Designing a minibinder against a Mesorhizobium single-stranded DNA-binding protein

How does a small protein grip a surface where oily, polar and charged side chains sit side by side? Covering nonpolar groups releases water, but any polar group buried along the way needs a new partner. That is the problem posed by a set of strands and an adjoining loop on our target, the single-stranded DNA-binding protein of an unclassified Mesorhizobium.

Target sequence: MKSVNRVTIHGNVSSVAPFDKSTRVNIATARSWRAEQGHPKEASDWIQATIPEEKQAAWLGEDAKPGDVVFLEGRISNNSFKRHGETVYTTDLIASTFNAFPKPQSCSMRGPLSWRRHPEPWSA

Starting binder: GEAYINDNGFAIRMKDGKKPLFYFDRKKYVDEDGLSESSRIEIEIMIELLREYAKEYPEIKKEAEEAIRYLEKLLAEN

Predicted starting complex, target first:
Amino acid sequence: MKSVNRVTIHGNVSSVAPFDKSTRVNIATARSWRAEQGHPKEASDWIQATIPEEKQAAWLGEDAKPGDVVFLEGRISNNSFKRHGETVYTTDLIASTFNAFPKPQSCSMRGPLSWRRHPEPWSA
Amino acid sequence: GEAYINDNGFAIRMKDGKKPLFYFDRKKYVDEDGLSESSRIEIEIMIELLREYAKEYPEIKKEAEEAIRYLEKLLAEN
């Protein structure tokens, strides 16, 4: 039986941080629901993804910027390393594909969430 | 603007752009089993993004509309 370890993210770039052999991108996603008495509620999830140095670096690692629309696929990996004599455990999202495109200006936003809260960009 | 479209995908570039405004690589989304449901959803989102680009960037409106037709055909065939 084949294993499956796959994550798909669509959201917006919140930040981009270069590292020695990779680029880390923080991606804002939004979710909404109704709380008690029908009040609308919303929240952001900031998901950090690691883009290995050799993956799509020519277009994305140097040019991805806050606000860009992101399409990402990757895998989750648990890792550990030593820091100051202590073992640090991490859960990493490792991108296999990463595409970022300029955010349309018509999707005006108040912070990372706003463009997803406005239904008119993709509803008739 | 400028566009390159073939069986393997497309790229759209603004005039004087150093890199594509938008690109699509068919091999990343279509395999021997066709389109997965998540890939289908991503392509639908890309179509909406291209519609917004066509509204905002008149110089690539024609190219964006061609790219939309390419993606719509891909969805219909898979």
């Amino acid at each position: 039986m084949k294993s499956v370890n796959r994550v798909t993210i669509h959201g917006n770039v919140s930040s981009v941080a270069p590292f020695d052999k990779s680029t880390r991108v923080n991606i804002a996603t939004a979710r909404s629901w109704r709380a008690e008495q029908g009040h609308p509620k919303e929240a952001s999830d900031w998901i950090q993804a690691t883009i290995p140095e050799e993956k799509q670096a020519a277009w994305l690692g140097e040019d991805a910027k806050p606000g860009d629309v992101v399409f990402l696929e990757g895998r989750i990996s648990n890792n550990s390393f030593k820091r100051h004599g202590e073992t640090v455990y991490t859960t990493d999202l490792i991108a296999s594909t990463f595409n970022a495109f300029p955010k349309p200006q018509s999707c005006s936003m108040r912070g990372p969430l706003s463009w997803r809260r406005h239904p008119e960009p993709w509803s008739a | 603007g400028e566009a390159y479209i073939n069986d393997n995908g497309f790229a759209i570039r603004m005039k004087d752009g150093k890199k594509p405004l938008f690109y699509f690589d068919r091999k990343k989304y279509v395999d021997e089993d066709g389109l997965s449901e998540s890939s289908r959803i991503e392509i639908e989102i890309m179509i909406e993004l291209l519609r917004e680009y066509a509204k905002e960037y008149p110089e690539i409106k024609k190219e964006a509309e061609e790219a939309i037709r390419y993606l719509e055909k891909l969805l219909a065939e898979n």

All structures and outcomes here are computed predictions, not laboratory measurements. Each variant is made from, and compared with, the baseline, meaning the best design so far. Mutations are always in the binder.

1. Problem: Glu42, on the binder's helix, rests against the target's Thr8 and Phe71. What does Glu42Arg do? Solution: The modelled interface deteriorates. No reliable binding arrangement emerges, so contacts cannot explain the loss, though a long cation may suit this partly aromatic patch poorly.

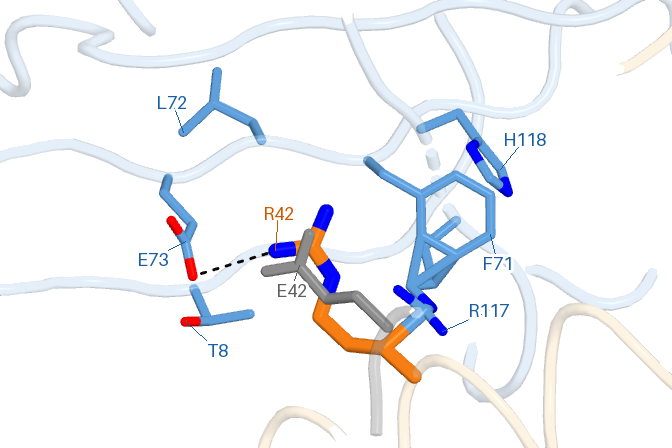
Glu42Arg, with the old side chain gray, the new one orange, and target residues including Thr8, Phe71 and Glu73 blue. Here and below, any dashes link polar atoms that lie close in one sampled model; the discussion ignores those that don't recur across predictions.

2. Problem: How does Glu56Lys, a charge reversal at the helix's end, fare? Solution: It is predicted to bind worse. Glutamate lay against the target's Pro104 and Gln105 and hydrogen-bonded to the backbone of Gln105 and Ser106. The variant cannot be placed with confidence; perhaps this loop needs a hydrogen-bond acceptor, which lysine's side chain lacks.

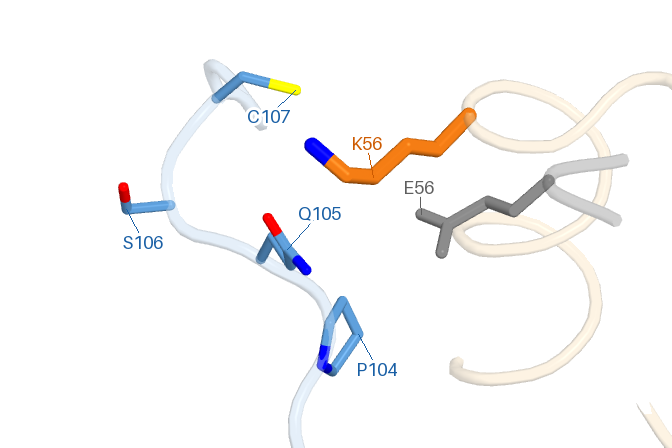
Glu56Lys beside target Pro104, Gln105 and Ser106.

3. Problem: What follows from Lys28Gln, in a binder loop? Solution: The modelled interface improves. Glutamine keeps lysine's contact with target Thr97 and adds a hydrogen bond to Asn99, a plausible source of the gain. The binder also shifts, bringing its Ser38 against target Thr8. This becomes the baseline.

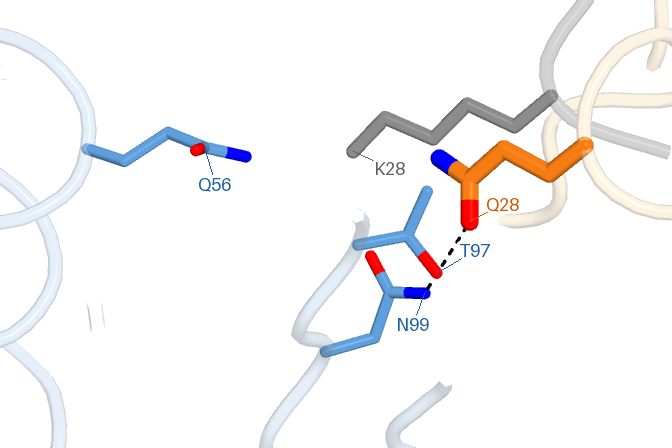
Lys28Gln with target Thr97 and Asn99.

4. Problem: What happens with Leu49Lys, in the helix? Solution: The modelled interaction gets far weaker. Leucine nestled among the target's Val69, Phe101, Pro104 and Leu113. Lysine yields no dependable complex, probably because burying a charge among nonpolar groups is costly.

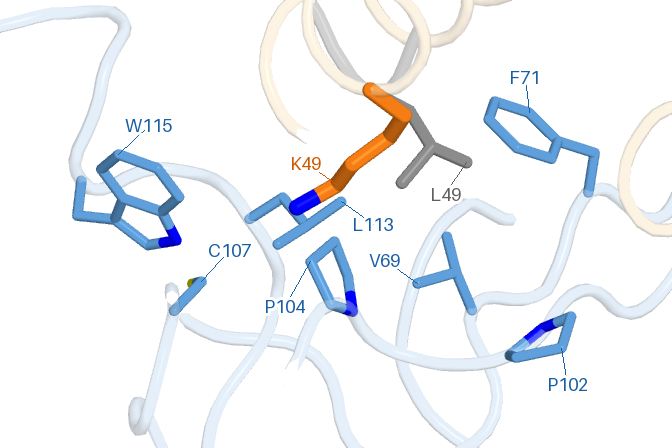
Leu49Lys, overlaid on the earlier design's pose, with target Val69, Phe71, Pro104 and Leu113.

5. Problem: Does shortening a helix side chain with Glu44Asp matter? Solution: Predicted binding is about the same. Neither acid holds a lasting contact with the target, which may explain the indifference, although the binder shifts and its Ser38 leaves target Thr8. The baseline keeps Glu44.

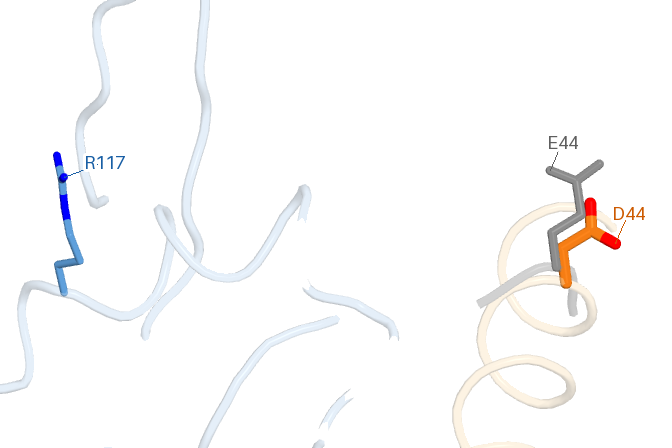
Glu44Asp with target Arg117.

6. Problem: What if Glu42Leu replaces an acid with a hydrocarbon? Solution: This variant is superior by the score. Leucine retains the contacts with target Thr8 and Phe71 and also touches Glu73, which gains a hydrogen bond from binder Ser39 as the pose adjusts. Leucine likely suits the aromatic ring while removing a negative charge near Glu73. It is carried forward.

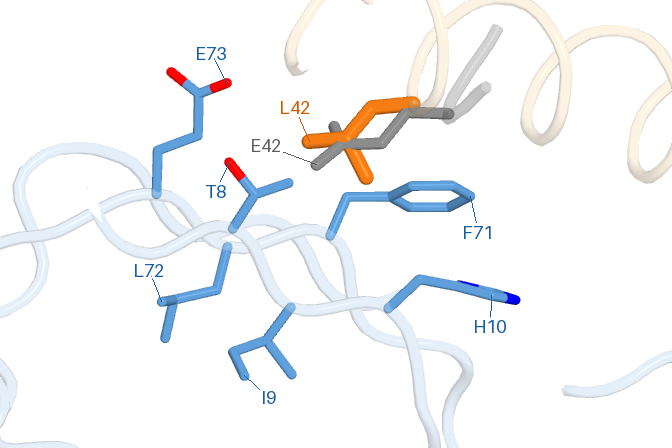
Glu42Leu with target Thr8, Phe71 and Glu73.

7. Problem: On a binder strand, Leu21Ile moves a side-chain branch. What results? Solution: The score is essentially unchanged. Either isomer leans on target Pro102, and new contacts from binder Pro20 and Tyr23 to target Trp59 bring no clear benefit. Leu21 stays.

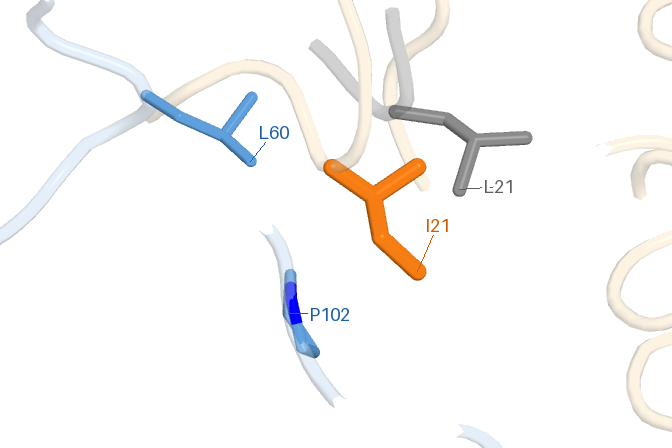
Leu21Ile with target Leu60 and Pro102.

8. Problem: How does the binder's loop respond to Gln28Leu? Solution: The modelled interface deteriorates sharply. Glutamine touched target Thr97 and hydrogen-bonded to Asn99. Leucine's side chain cannot make that bond, which may be why no convincing pose appears.

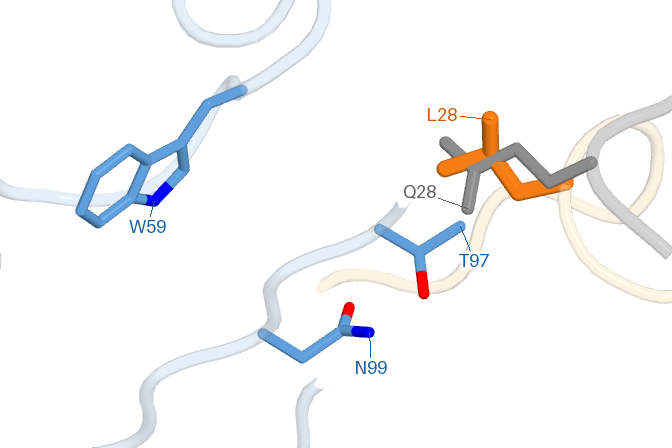
Gln28Leu with target Trp59, Thr97 and Asn99.

9. Problem: And Gln28Lys, which restores the starting residue? Solution: It is predicted to bind far worse, and its placement is uncertain. Lysine can donate hydrogen bonds, so polarity alone seems insufficient; the neutral amide apparently fits target Asn99 better.

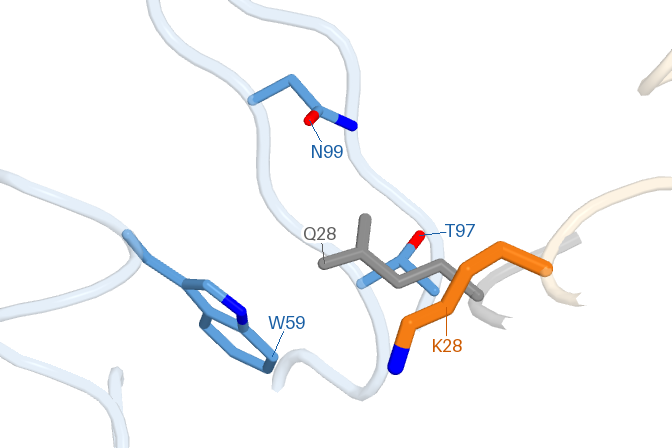
Gln28Lys with target Trp59, Thr97 and Asn99.

10. Problem: What comes of two conservative helix mutations, Ile45Leu/Glu56Asp? Solution: The modelled interaction gets stronger. Leu45 meets target His10 and Phe71, as isoleucine did. Asp56 gives up contact with target Pro104, keeps the bond to Gln105's backbone, and adds bonds to Ser106's backbone and side chain. Binder Tyr57 reaches target Gln105, while binder Ser38 loses a hydrogen bond to target Thr8. The shorter acid may fit the loop better, but neither mutation is tested alone. Both enter the baseline.

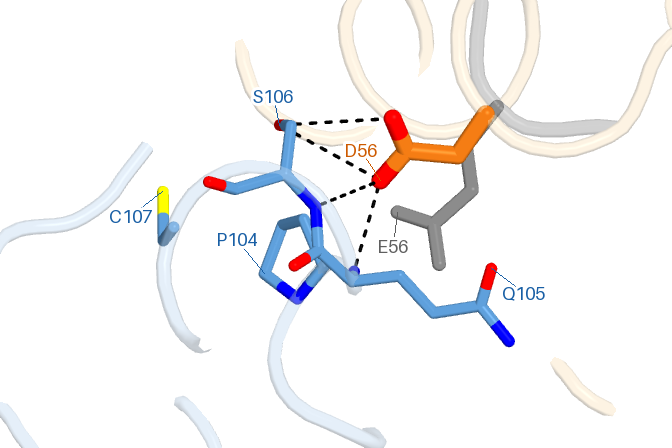
Glu56Asp with target Pro104, Gln105 and Ser106.

11. Problem: What does Lys19Tyr/Leu42Ile, in a loop and the helix, do? Solution: The pair is inferior by the score. Position 19 trades a salt bridge with target Asp63 for contacts with Leu60, Gly61 and Glu62, including a hydrogen bond to Gly61's backbone. Ile42 keeps target Thr8 and Phe71 but loses Glu73. Either loss could outweigh the contacts binder Tyr23 gains with target Trp59, Leu60 and Asn99.

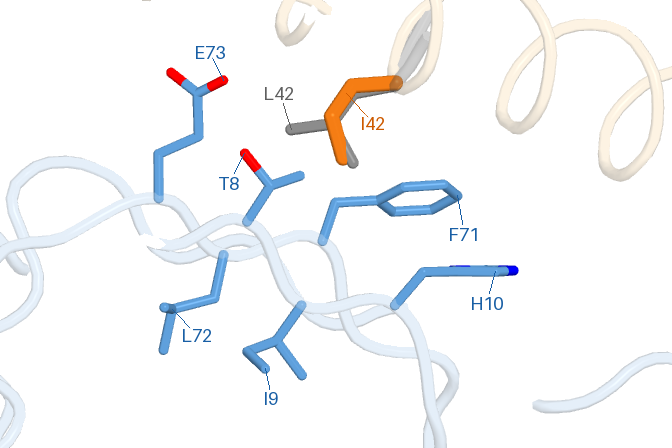
Leu42Ile with target Thr8, Phe71 and Glu73.

12. Problem: Around the start of the helix, how does Ser36Ala/Ser39Asp fare? Solution: Predicted binding worsens. Position 36 only grazes the target either way. Ser39 hydrogen-bonded to target Glu73; aspartate instead forms a salt bridge with target Arg6 but sits close to Glu73's negative charge. Repulsion is a reasonable suspect, though binder Ser38 also switches from Glu73 to Arg6, and binder Glu52 loses its bond to target Ser106.

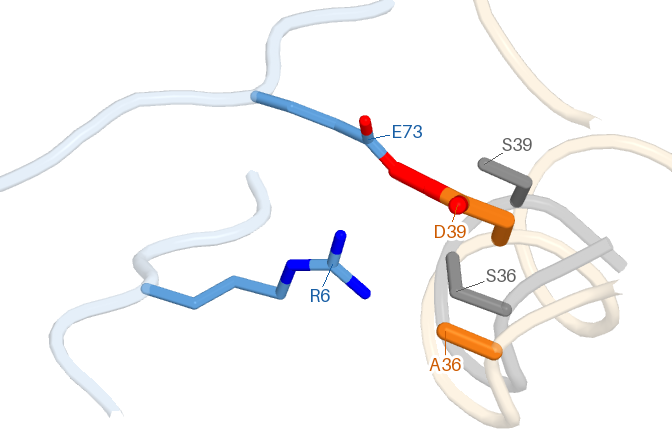
Ser36Ala/Ser39Asp with target Arg6 and Glu73.

13. Problem: What should we expect from Lys19His/Leu42Val? Solution: The modelled interaction gets much weaker. His19 touches target Asp63 without lysine's salt bridge. In a shifted pose, Val42 keeps target Phe71 but loses Thr8 and Glu73. Valine may be too short, though the two effects cannot be separated.

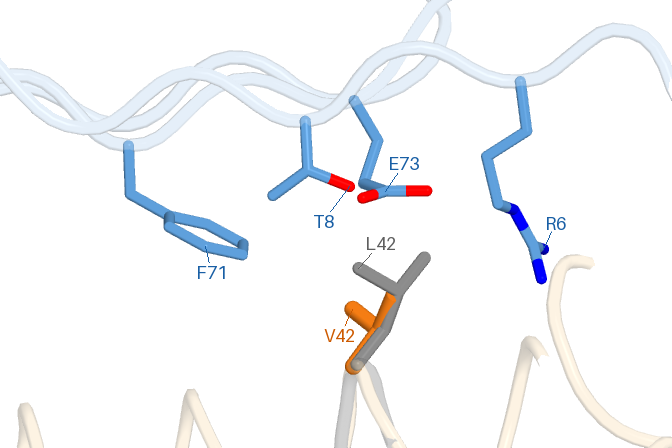
Leu42Val, with the old binder overlaid on the new pose, beside target Thr8, Phe71 and Glu73.

14. Problem: Ser38Gln/Leu42Arg lengthens two helix side chains. With what effect? Solution: The variant is far inferior by the score. Gln38 hydrogen-bonds to target Thr8 instead of Glu73. Arg42 forms a salt bridge with target Glu73 but leaves Phe71, and binder Ser39 and Tyr57 lose their respective links to target Glu73 and Gln105. The new ion pair apparently cannot repay these losses.

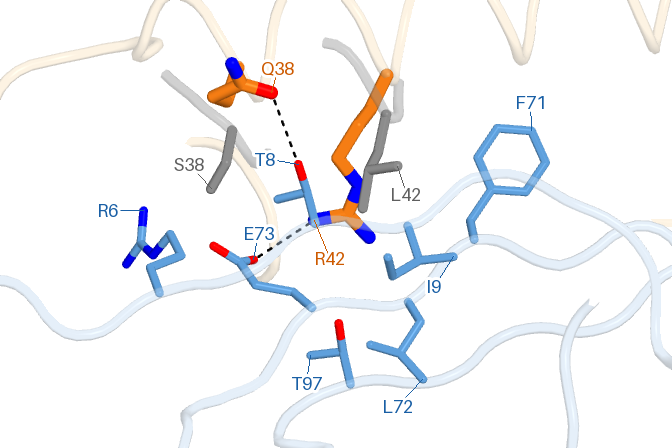
Ser38Gln/Leu42Arg with target Thr8, Phe71 and Glu73.

15. Problem: What if Ser39Lys places a cation early in the helix? Solution: The modelled interface improves. Where serine hydrogen-bonded to target Glu73, lysine forms a salt bridge, lies along Glu73 and Thr97, and hydrogen-bonds to Thr97. Its charge and reach seem to outweigh the bonds lost from binder Tyr23 and Glu52 to target Asn99 and Ser106. The baseline adopts Lys39.

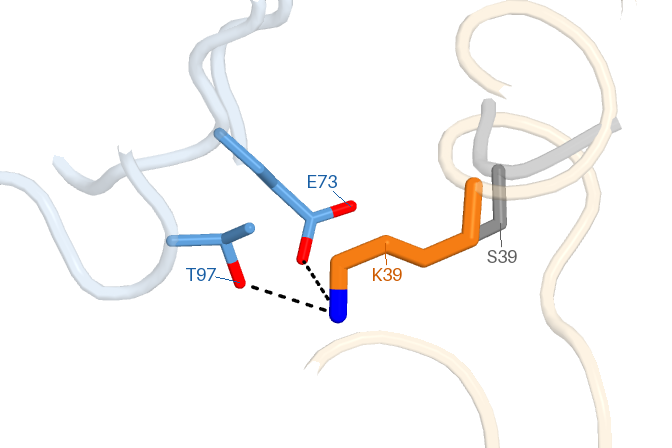
Ser39Lys with target Glu73 and Thr97.

16. Problem: On the binder's strand, what does Tyr23Leu do? Solution: It is predicted to bind worse. Tyrosine contacts target Trp59 and Phe101 and hydrogen-bonds to Trp59's backbone. Leucine merely brushes Phe101, and binder Lys39 loses its bond to target Thr97. The ring's reach and its hydroxyl probably both matter.

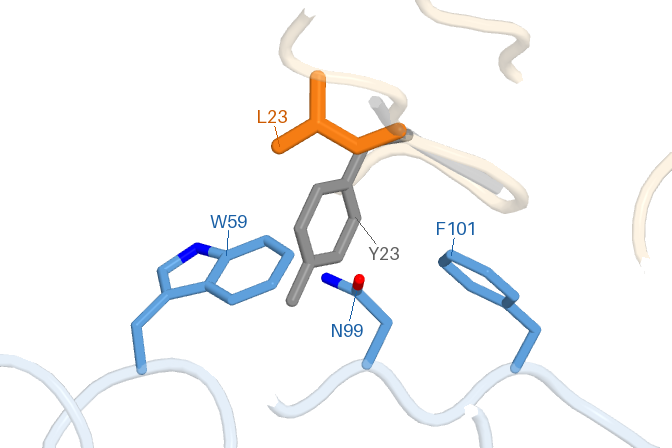
Tyr23Leu with target Trp59, Asn99 and Phe101.

The best design overall is variant 15, carrying Lys28Gln/Ser39Lys/Glu42Leu/Ile45Leu/Glu56Asp. It is far superior to the start by the score, and its interface is predicted with confidence.

Final binder: GEAYINDNGFAIRMKDGKKPLFYFDRKQYVDEDGLSESKRILIELMIELLREYAKDYPEIKKEAEEAIRYLEKLLAEN

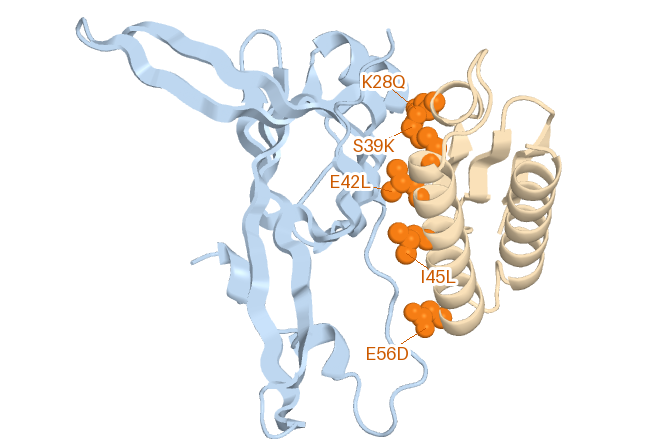
The final complex, with the target pale blue, the binder pale orange, and side chains that differ from the start as orange spheres.

What, then, does this target want? The predictions favor a nonpolar helix face, with binder Leu42, Leu45, Met46 and Leu49 covering target Phe71 and its neighbors, and an aromatic Tyr23 against target Trp59 and Phe101. Around that core they favor matched polar groups: an amide at binder position 28 for target Asn99, lysine at 39 for target Glu73 and Thr97, and an acid at 56 for the target backbone around Gln105.

They disfavor positive charge at binder positions 28, 42, 49 and 56, and leucine at 23 or 28. Less certainly, since the evidence comes from paired mutations, they also disfavor an acid at 39, beta-branched residues at 42, and giving up Lys19.